# Designing a minibinder against carbon monoxide dehydrogenase

The target is a bacterial protein annotated as carbon monoxide dehydrogenase, possibly a single domain of it.

Target sequence: MLIAETFSIPTSINTLYNFFLDAEKVGRCIPGCESVKVVGENEYDSIIKAKVGIISTKFKVRTLIEETVPNRLIRTVGHGREKRNLGQFKQKTVIKLKSLSENETEVFYQSEVSIVGRLATFGDRIIKSKAKTMGKEFADSVKAKINNIDQ

Starting binder, 90 residues: HVSEAQVEEDQKEGSKMINFLRIMLEEMEKAEATAAKLKEMRESYRAARRRVIKIAREKHITGAQRRMMIRLLRLMRREIKEKEAELAAQ

Modelled complex:
């Protein structure tokens, strides 16, 4: 399933590009993220608390930065496992940046998400709705964090 | 014309589904009686019911497993009805 958001932030493209490369800063923007640990070059582990349908649980997620193009593109892949083995998910995320002016940058965020296991019992509609909500919350958190830097 | 290996795999799937249904019921019991939570519970119940019907139709699970799945679905429906009554009394 596919989710996408487009938004703009009043900051330079270089500042925003470097923000998206910082796993700890980006991790704090992920809804429910309790921890982020860098485990290698372009690779990090995170623990994410999430609700899927009526089930509240935690995922252990490994994320790899697969491709970067300076000031233009960041591509990641990730694999998450639910702590009780109720399911796994995979995601492929692309972040594209476009300079609108010297101090305004457009962000296009797109993520493909798939889930397998017992959690997939809830079906695509419930899972897509959850993923869409998390994507919107992520975008809002990025905007808020960048605005605090400008203070 | 089903192998012993296939029956064993089907019974493992049945056990995993029973565990999943128990976790769902626990979450429903803890939920607040709000309109948003009830909508979520009803959607989750219907999805689980569809999956149980498919497993019962397509997999070689035991009679005990089938009965347990049905019992858990009935308990979920009862929990939803109780929370609907709680909300209506507010």
């Amino acid at each position: 399933m596919l989710i996408a958001e487009t938004f703009s932030i009043p900051t330079s493209i270089n500042t925003l590009y470097n923000f998206f490369l910082d796993a700890e800063k980006v991790g704090r923007c992920i809804p429910g993220c309790e921890s982020v640990k860098v485990v290698g070059e372009n690779e990090y582990d995170s623990i994410i608390k999430a609700k899927v349908g009526i089930i509240s649980t935690k995922f252990k997620v490994r994320t790899l930065i697969e491709e970067t193009v300076p000031n233009r593109l960041i591509r990641t892949v990730g694999h998450g496992r639910e702590k009780r083995n109720l399911g796994q998910f995979k995601q492929k995320t692309v972040i594209k940046l476009k300079s609108l002016s010297e101090n305004e940058t457009e962000v296009f965020y797109q993520s493909e998400v798939s889930i397998v296991g017992r959690l997939a019992t809830f079906g695509d509609r419930i899972i897509k709705s959850k993923a869409k909500t998390m994507g919107k919350e992520f975008a809002d958190s990025v905007k808020a964090k960048i605005n605090n830097i400008d203070q | 014309h089903v192998s012993e290996a296939q029956v064993e795999e089907d019974q493992k799937e049945g056990s995993k589904m029973i565990n999943f249904l128990r976790i769902m019921l626990e979450e429903m019991e803890k939920a607040e009686a709000t309109a948003a939570k009830l909508k979520e519970m009803r959607e989750s119940y219907r999805a689980a019911r569809r999956r149980v019907i498919k497993i019962a139709r397509e997999k070689h699970i035991t009679g005990a497993q089938r009965r347990m799945m049905i019992r858990l679905l009935r308990l979920m429906r009862r929990e939803i009805k109780e929370k609907e009554a709680e909300l209506a009394a507010q």

The target's site combines a helical stretch (R118, L119, T121, F122, R125, I126), strand residues (K51, I55, S56) and loop residues (G53, I54, R84, L86). The binder faces it with helices 1 and 2.

All structures and binding effects here come from computation, not measurement. Each trial mutates the template, the best binder so far, and is compared with it. Mutated residues belong to the binder, and the partners they touch to the target.

## Trial 1

Q: N19 in helix 1 grazes L86, and A48 in helix 2 grazes T121. What do N19→Q and A48→W do?

A: The design ranks far lower. No reliable bound arrangement emerges, so contacts cannot explain why, though tryptophan may be too bulky here.

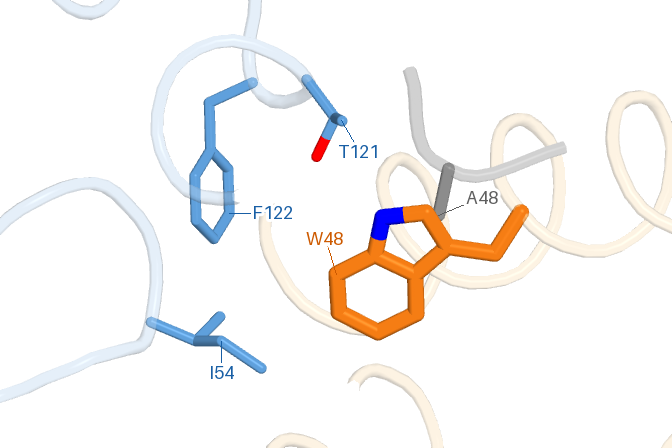
A48→W near target I54, T121 and F122, with the old side chain gray, the new one orange and the target's residues blue. These views use one predicted model apiece and draw its polar contacts as dashes; the text follows the consensus of the predictions, so the two can differ.

## Trial 2

Q: E27 in helix 1 rests against I54 and I55, and S44 in helix 2 against I54 and F122. What follows from E27→S with S44→A?

A: The pair is predicted to diminish binding. A44 keeps both partners, but S27 loses I55, as does binder M24. Shortening position 27 may leave the target's strand less covered.

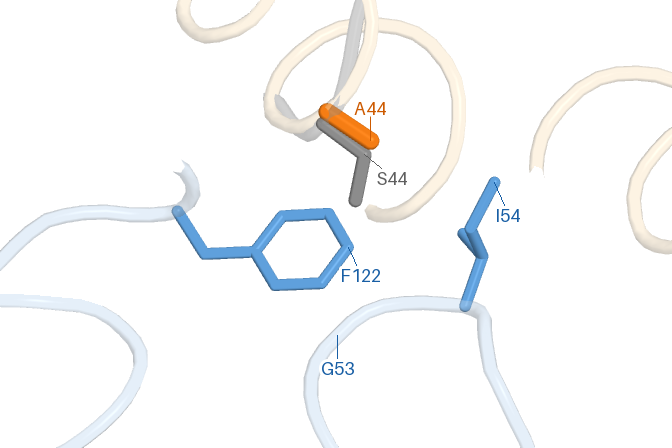
S44→A beside target G53, I54 and F122.

## Trial 3

Q: In helix 1, M17 lies against R118, while N19 skims L86. How do M17→D and N19→Y fare?

A: They rank higher, and both enter the template. D17 forms a salt bridge with R118 and touches F122, while Y19 has no lasting partner. Binder E13 gains a backbone hydrogen bond to R118. Charge pairing is a plausible cause, though neither mutation is tested alone.

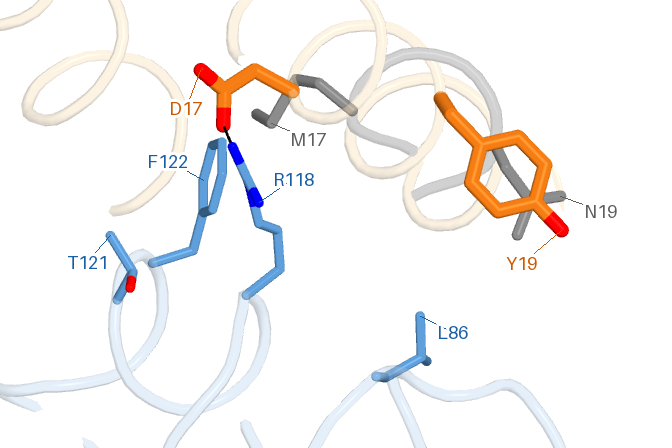
M17→D and N19→Y with target L86, R118, T121 and F122.

## Trial 4

Q: D17 pairs with R118 and touches F122; the binder's R51, in helix 2, contacts T121 and F122. What about D17→F with R51→E?

A: By the model, this design is far less likely to bind. F17 lies against R118 and F122, and E51 takes up a salt bridge to R118, but binder E13 loses its backbone hydrogen bond. The acid's placement seems to matter.

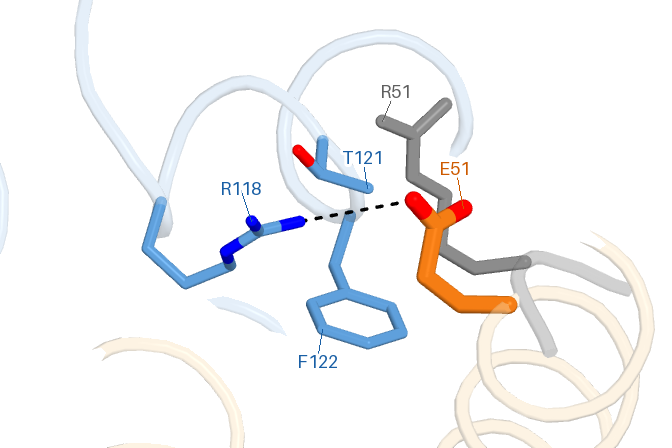
R51→E near target R118, T121 and F122.

## Trial 5

Q: A31, in a binder loop, brushes I54, and A48 brushes F122. What happens with A31→F and A48→F?

A: The design ranks lower. F31 meets I54 and F48 meets T121 and F122, but binder D17 and L21 lose F122. The rings may displace existing packing.

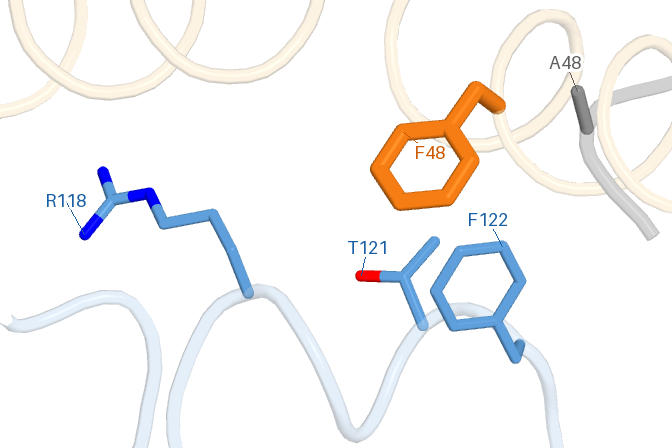
A48→F near target R118, T121 and F122.

## Trial 6

Q: A47 in helix 2 only just reaches F122 and I126. What does A47→E do?

A: The ranking holds about level, and the template stays. E47 rests against R125 and I126 without forming a salt bridge, so the added charge apparently contributes little.

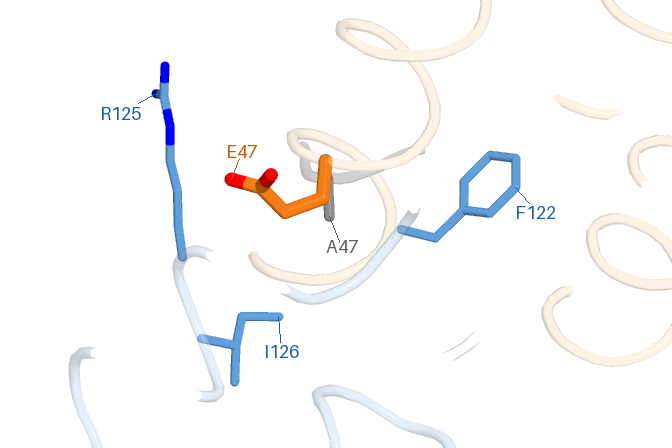
A47→E beside target F122, R125 and I126.

## Trial 7

Q: The binder's R51 contacts T121 and F122. What is the effect of R51→F?

A: This mutation is predicted to boost binding and joins the template. F51 lies against R118 and T121; binder F20 regains T121, and binder I23 regains I55 and R84. A neutral ring probably covers this patch without repelling R118.

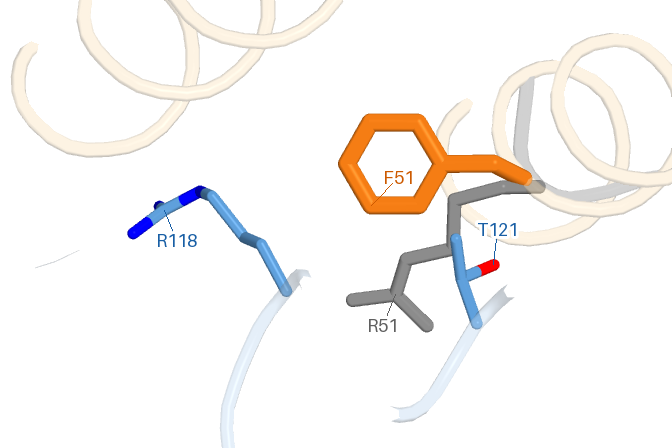
R51→F near target R118 and T121, with the old binder overlaid on the new pose.

## Trial 8

Q: M24 in helix 1 nestles against I55 and F122. How does M24→I compare?

A: Predicted binding is essentially unchanged, so M24 stays. Isoleucine keeps both partners, suggesting that either hydrophobic shape fits.

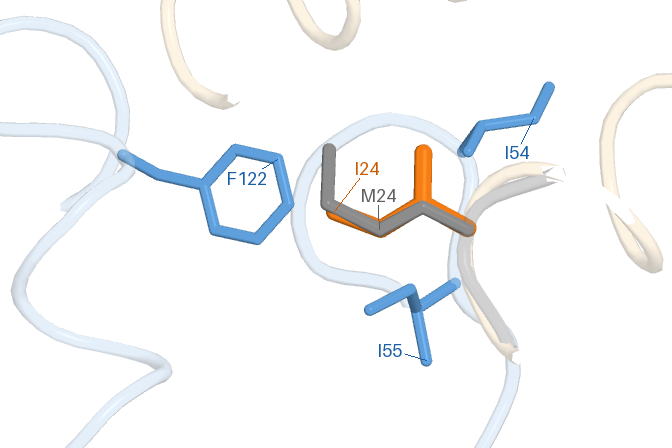
M24→I with target I54, I55 and F122.

## Trial 9

Q: E4, early in helix 1, has no consistent partner. What does E4→A do?

A: It ranks about the same and is not kept. Alanine also makes no steady contact, as expected away from the interface.

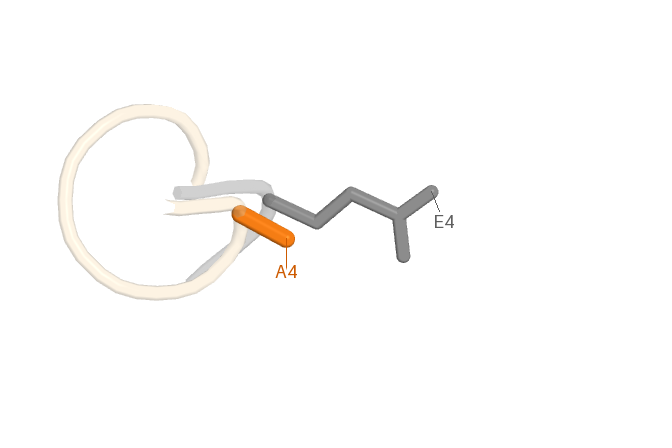
E4→A, with no target residue close enough to draw.

## Trial 10

Q: K16 in helix 1 lies along R118. What follows from K16→Y?

A: Binding becomes less likely, by the model. Y16 still touches R118, but binder F20 loses T121, and binder I23 and E27 lose I55. The ring may shift helix 1 out of place.

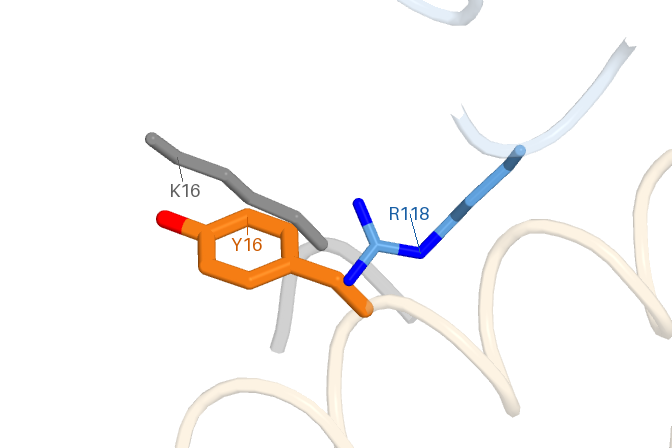
K16→Y beside target R118.

## Trial 11

Q: D17 forms a salt bridge with R118, and E27 covers I54 and I55. How do D17→Q and E27→M fare?

A: Together they rank far lower. M27 keeps both partners, but Q17 offers R118 only a hydrogen bond. Binder F51 loses R118, and binder E13 its backbone hydrogen bond. As in trial 4, removing the aspartate may loosen this whole cluster.

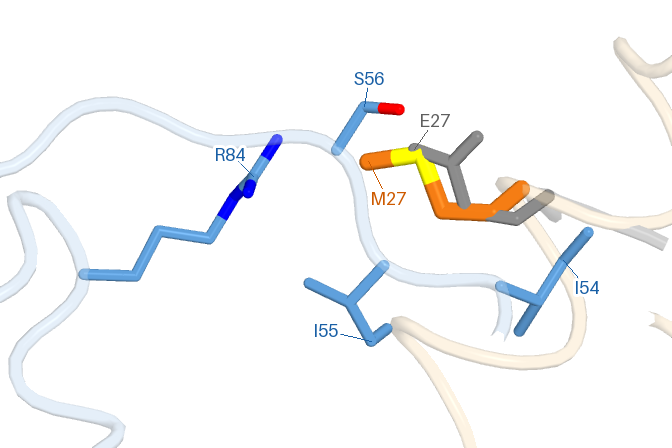
E27→M near target I54, I55, S56 and R84.

## Trial 12

Q: M28 in helix 1 grazes I54, while S44 touches I54 and hydrogen-bonds to its backbone. What about M28→N with S44→F?

A: The pair is predicted to diminish binding sharply. N28 remains marginal. F44 spreads across G53, I54, I55, F122 and I126 but cannot make the hydrogen bond, and binder I23 and M24 lose I55. The ring may wedge the surfaces apart.

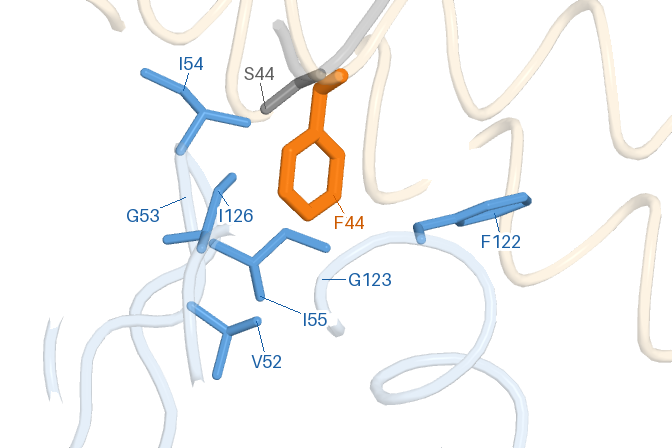
S44→F among target residues including G53, I54, I55, F122 and I126.

## Trial 13

Q: F20 in helix 1 sits among I55, L86, R118, T121 and F122, and M24 meets I55 and F122. What do F20→W and M24→L do?

A: The design ranks far lower. L24 keeps its partners, W20 trades T121 for L119, and binder I23 loses I55. Since position 24 tolerated isoleucine, an oversized W20 is the likelier cause, though it is not tested alone.

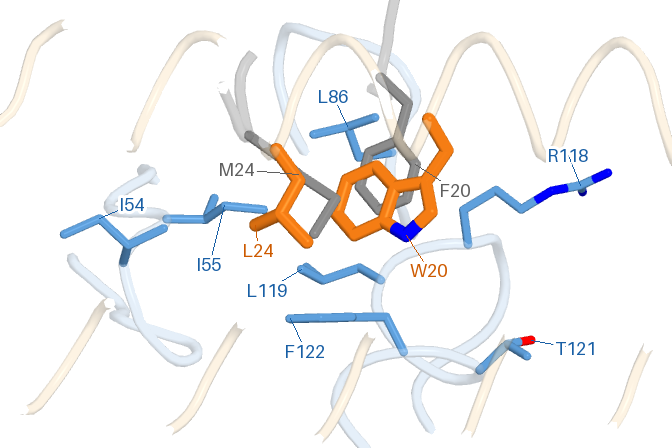
F20→W and M24→L with target I54, I55, L86, R118, L119, T121 and F122.

## Trial 14

Q: Y19 skims R84, and K37 in helix 2 sits near the target's like-charged K51. What happens with Y19→F and K37→E?

A: The model finds this design more likely to bind, and it becomes the template. F19 settles against L86, and E37 forms a salt bridge with target K51. Hydrophobic packing and the switch from repulsion to attraction may both contribute.

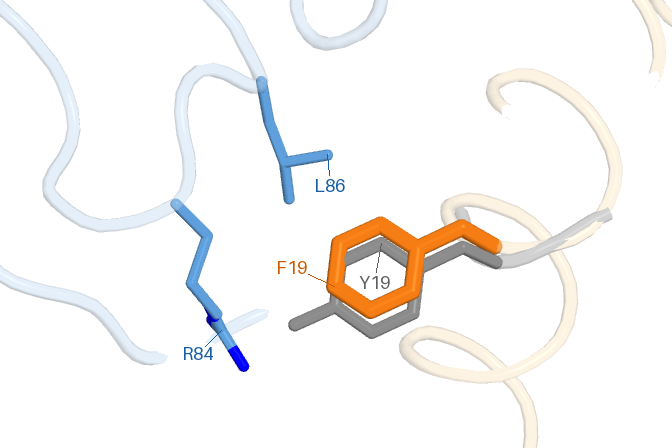
Y19→F near target R84 and L86.

## Trial 15

Q: A47 now rests against T121 and F122. How does A47→V compare?

A: The ranking hardly moves, so alanine stays. V47 keeps both partners, while contacts elsewhere shift slightly. As with glutamate, the position seems tolerant.

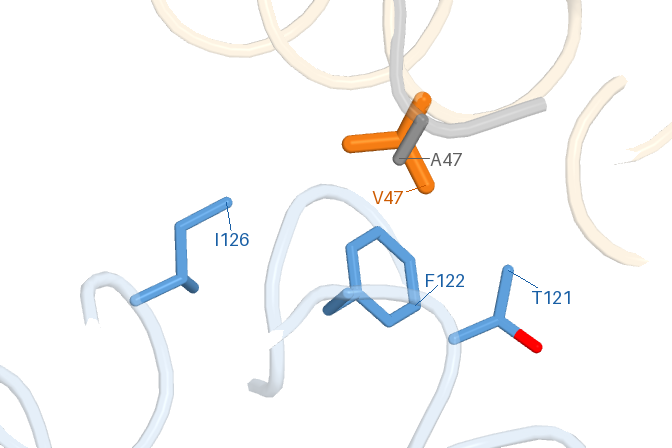
A47→V beside target T121, F122 and I126.

## Trial 16

Q: K16 touches R118, and E27 touches I54 and I55. What follows from K16→R with E27→R?

A: The pair ranks far lower. The complex cannot be modelled with confidence, leaving no contacts to interpret. Repulsion between the new R27 and target R84 is one possibility.

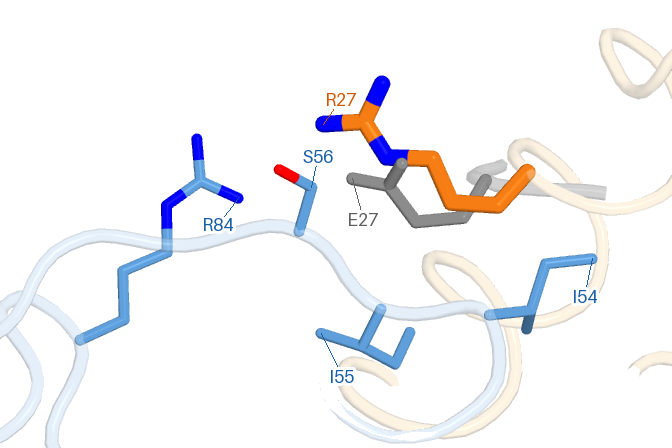
E27→R near target I54, I55, S56 and R84.

## Trial 17

Q: F19 lies against L86; S44 touches I54 and F122 and hydrogen-bonds to the I54 backbone. What do F19→E and S44→V do?

A: They are predicted to diminish binding greatly. E19 loses L86, and V44 keeps its neighbors but lacks the hydrogen bond. A charge probably suits the leucine poorly, and valine has no hydroxyl to offer; either loss could matter.

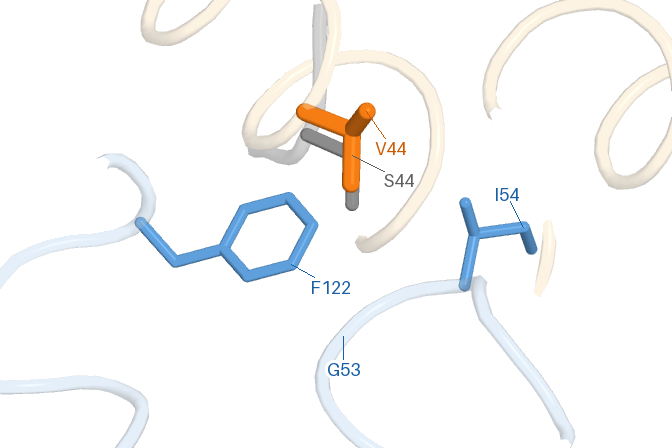
S44→V beside target G53, I54 and F122.

## The final design

The best design comes from trial 14 and carries M17→D, N19→F (by way of tyrosine), K37→E and R51→F. It ranks far higher than the start, with a confidently predicted interface.

Final sequence: HVSEAQVEEDQKEGSKDIFFLRIMLEEMEKAEATAAELKEMRESYRAARRFVIKIAREKHITGAQRRMMIRLLRLMRREIKEKEAELAAQ

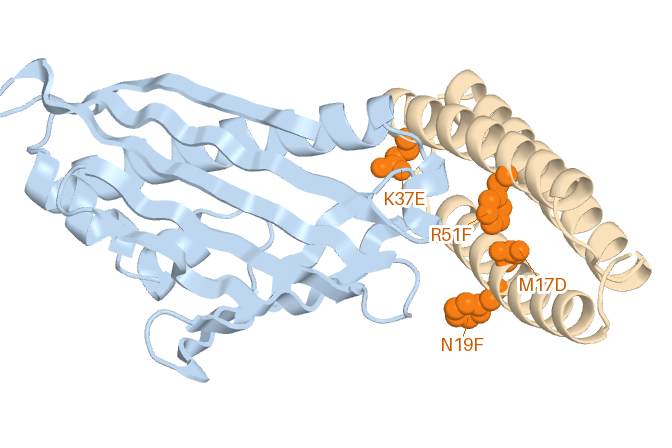
The final complex, with the target pale blue, the binder pale orange and side chains that differ from the start as orange spheres.

## What this target wants

The predictions favor hydrophobic cover over the target's I54, I55, L86 and F122. Binder F20 sits at the center, supported by F19, I23, M41 and methionine or isoleucine at 24. Around the target's positive charges, they favor well-placed acids: binder E13 and D17 for R118, and binder E37 for target K51. Phenylalanine at binder position 51, against R118 and T121, is the only gain traced to a single mutation.

They also favor keeping the small, hydrogen-bonding S44 and the E27 that covers I54 and I55. Every replacement of these, or of D17, ranks lower, although always alongside another mutation. Binder positions 4 and 47 tolerate the changes tried.

The predictions argue against tyrosine at binder position 16 and, less certainly, against tryptophan at 20, large rings at 31, 44 or 48, an acid at 19 and arginine at 27. Touching more of the target does not by itself improve predicted binding.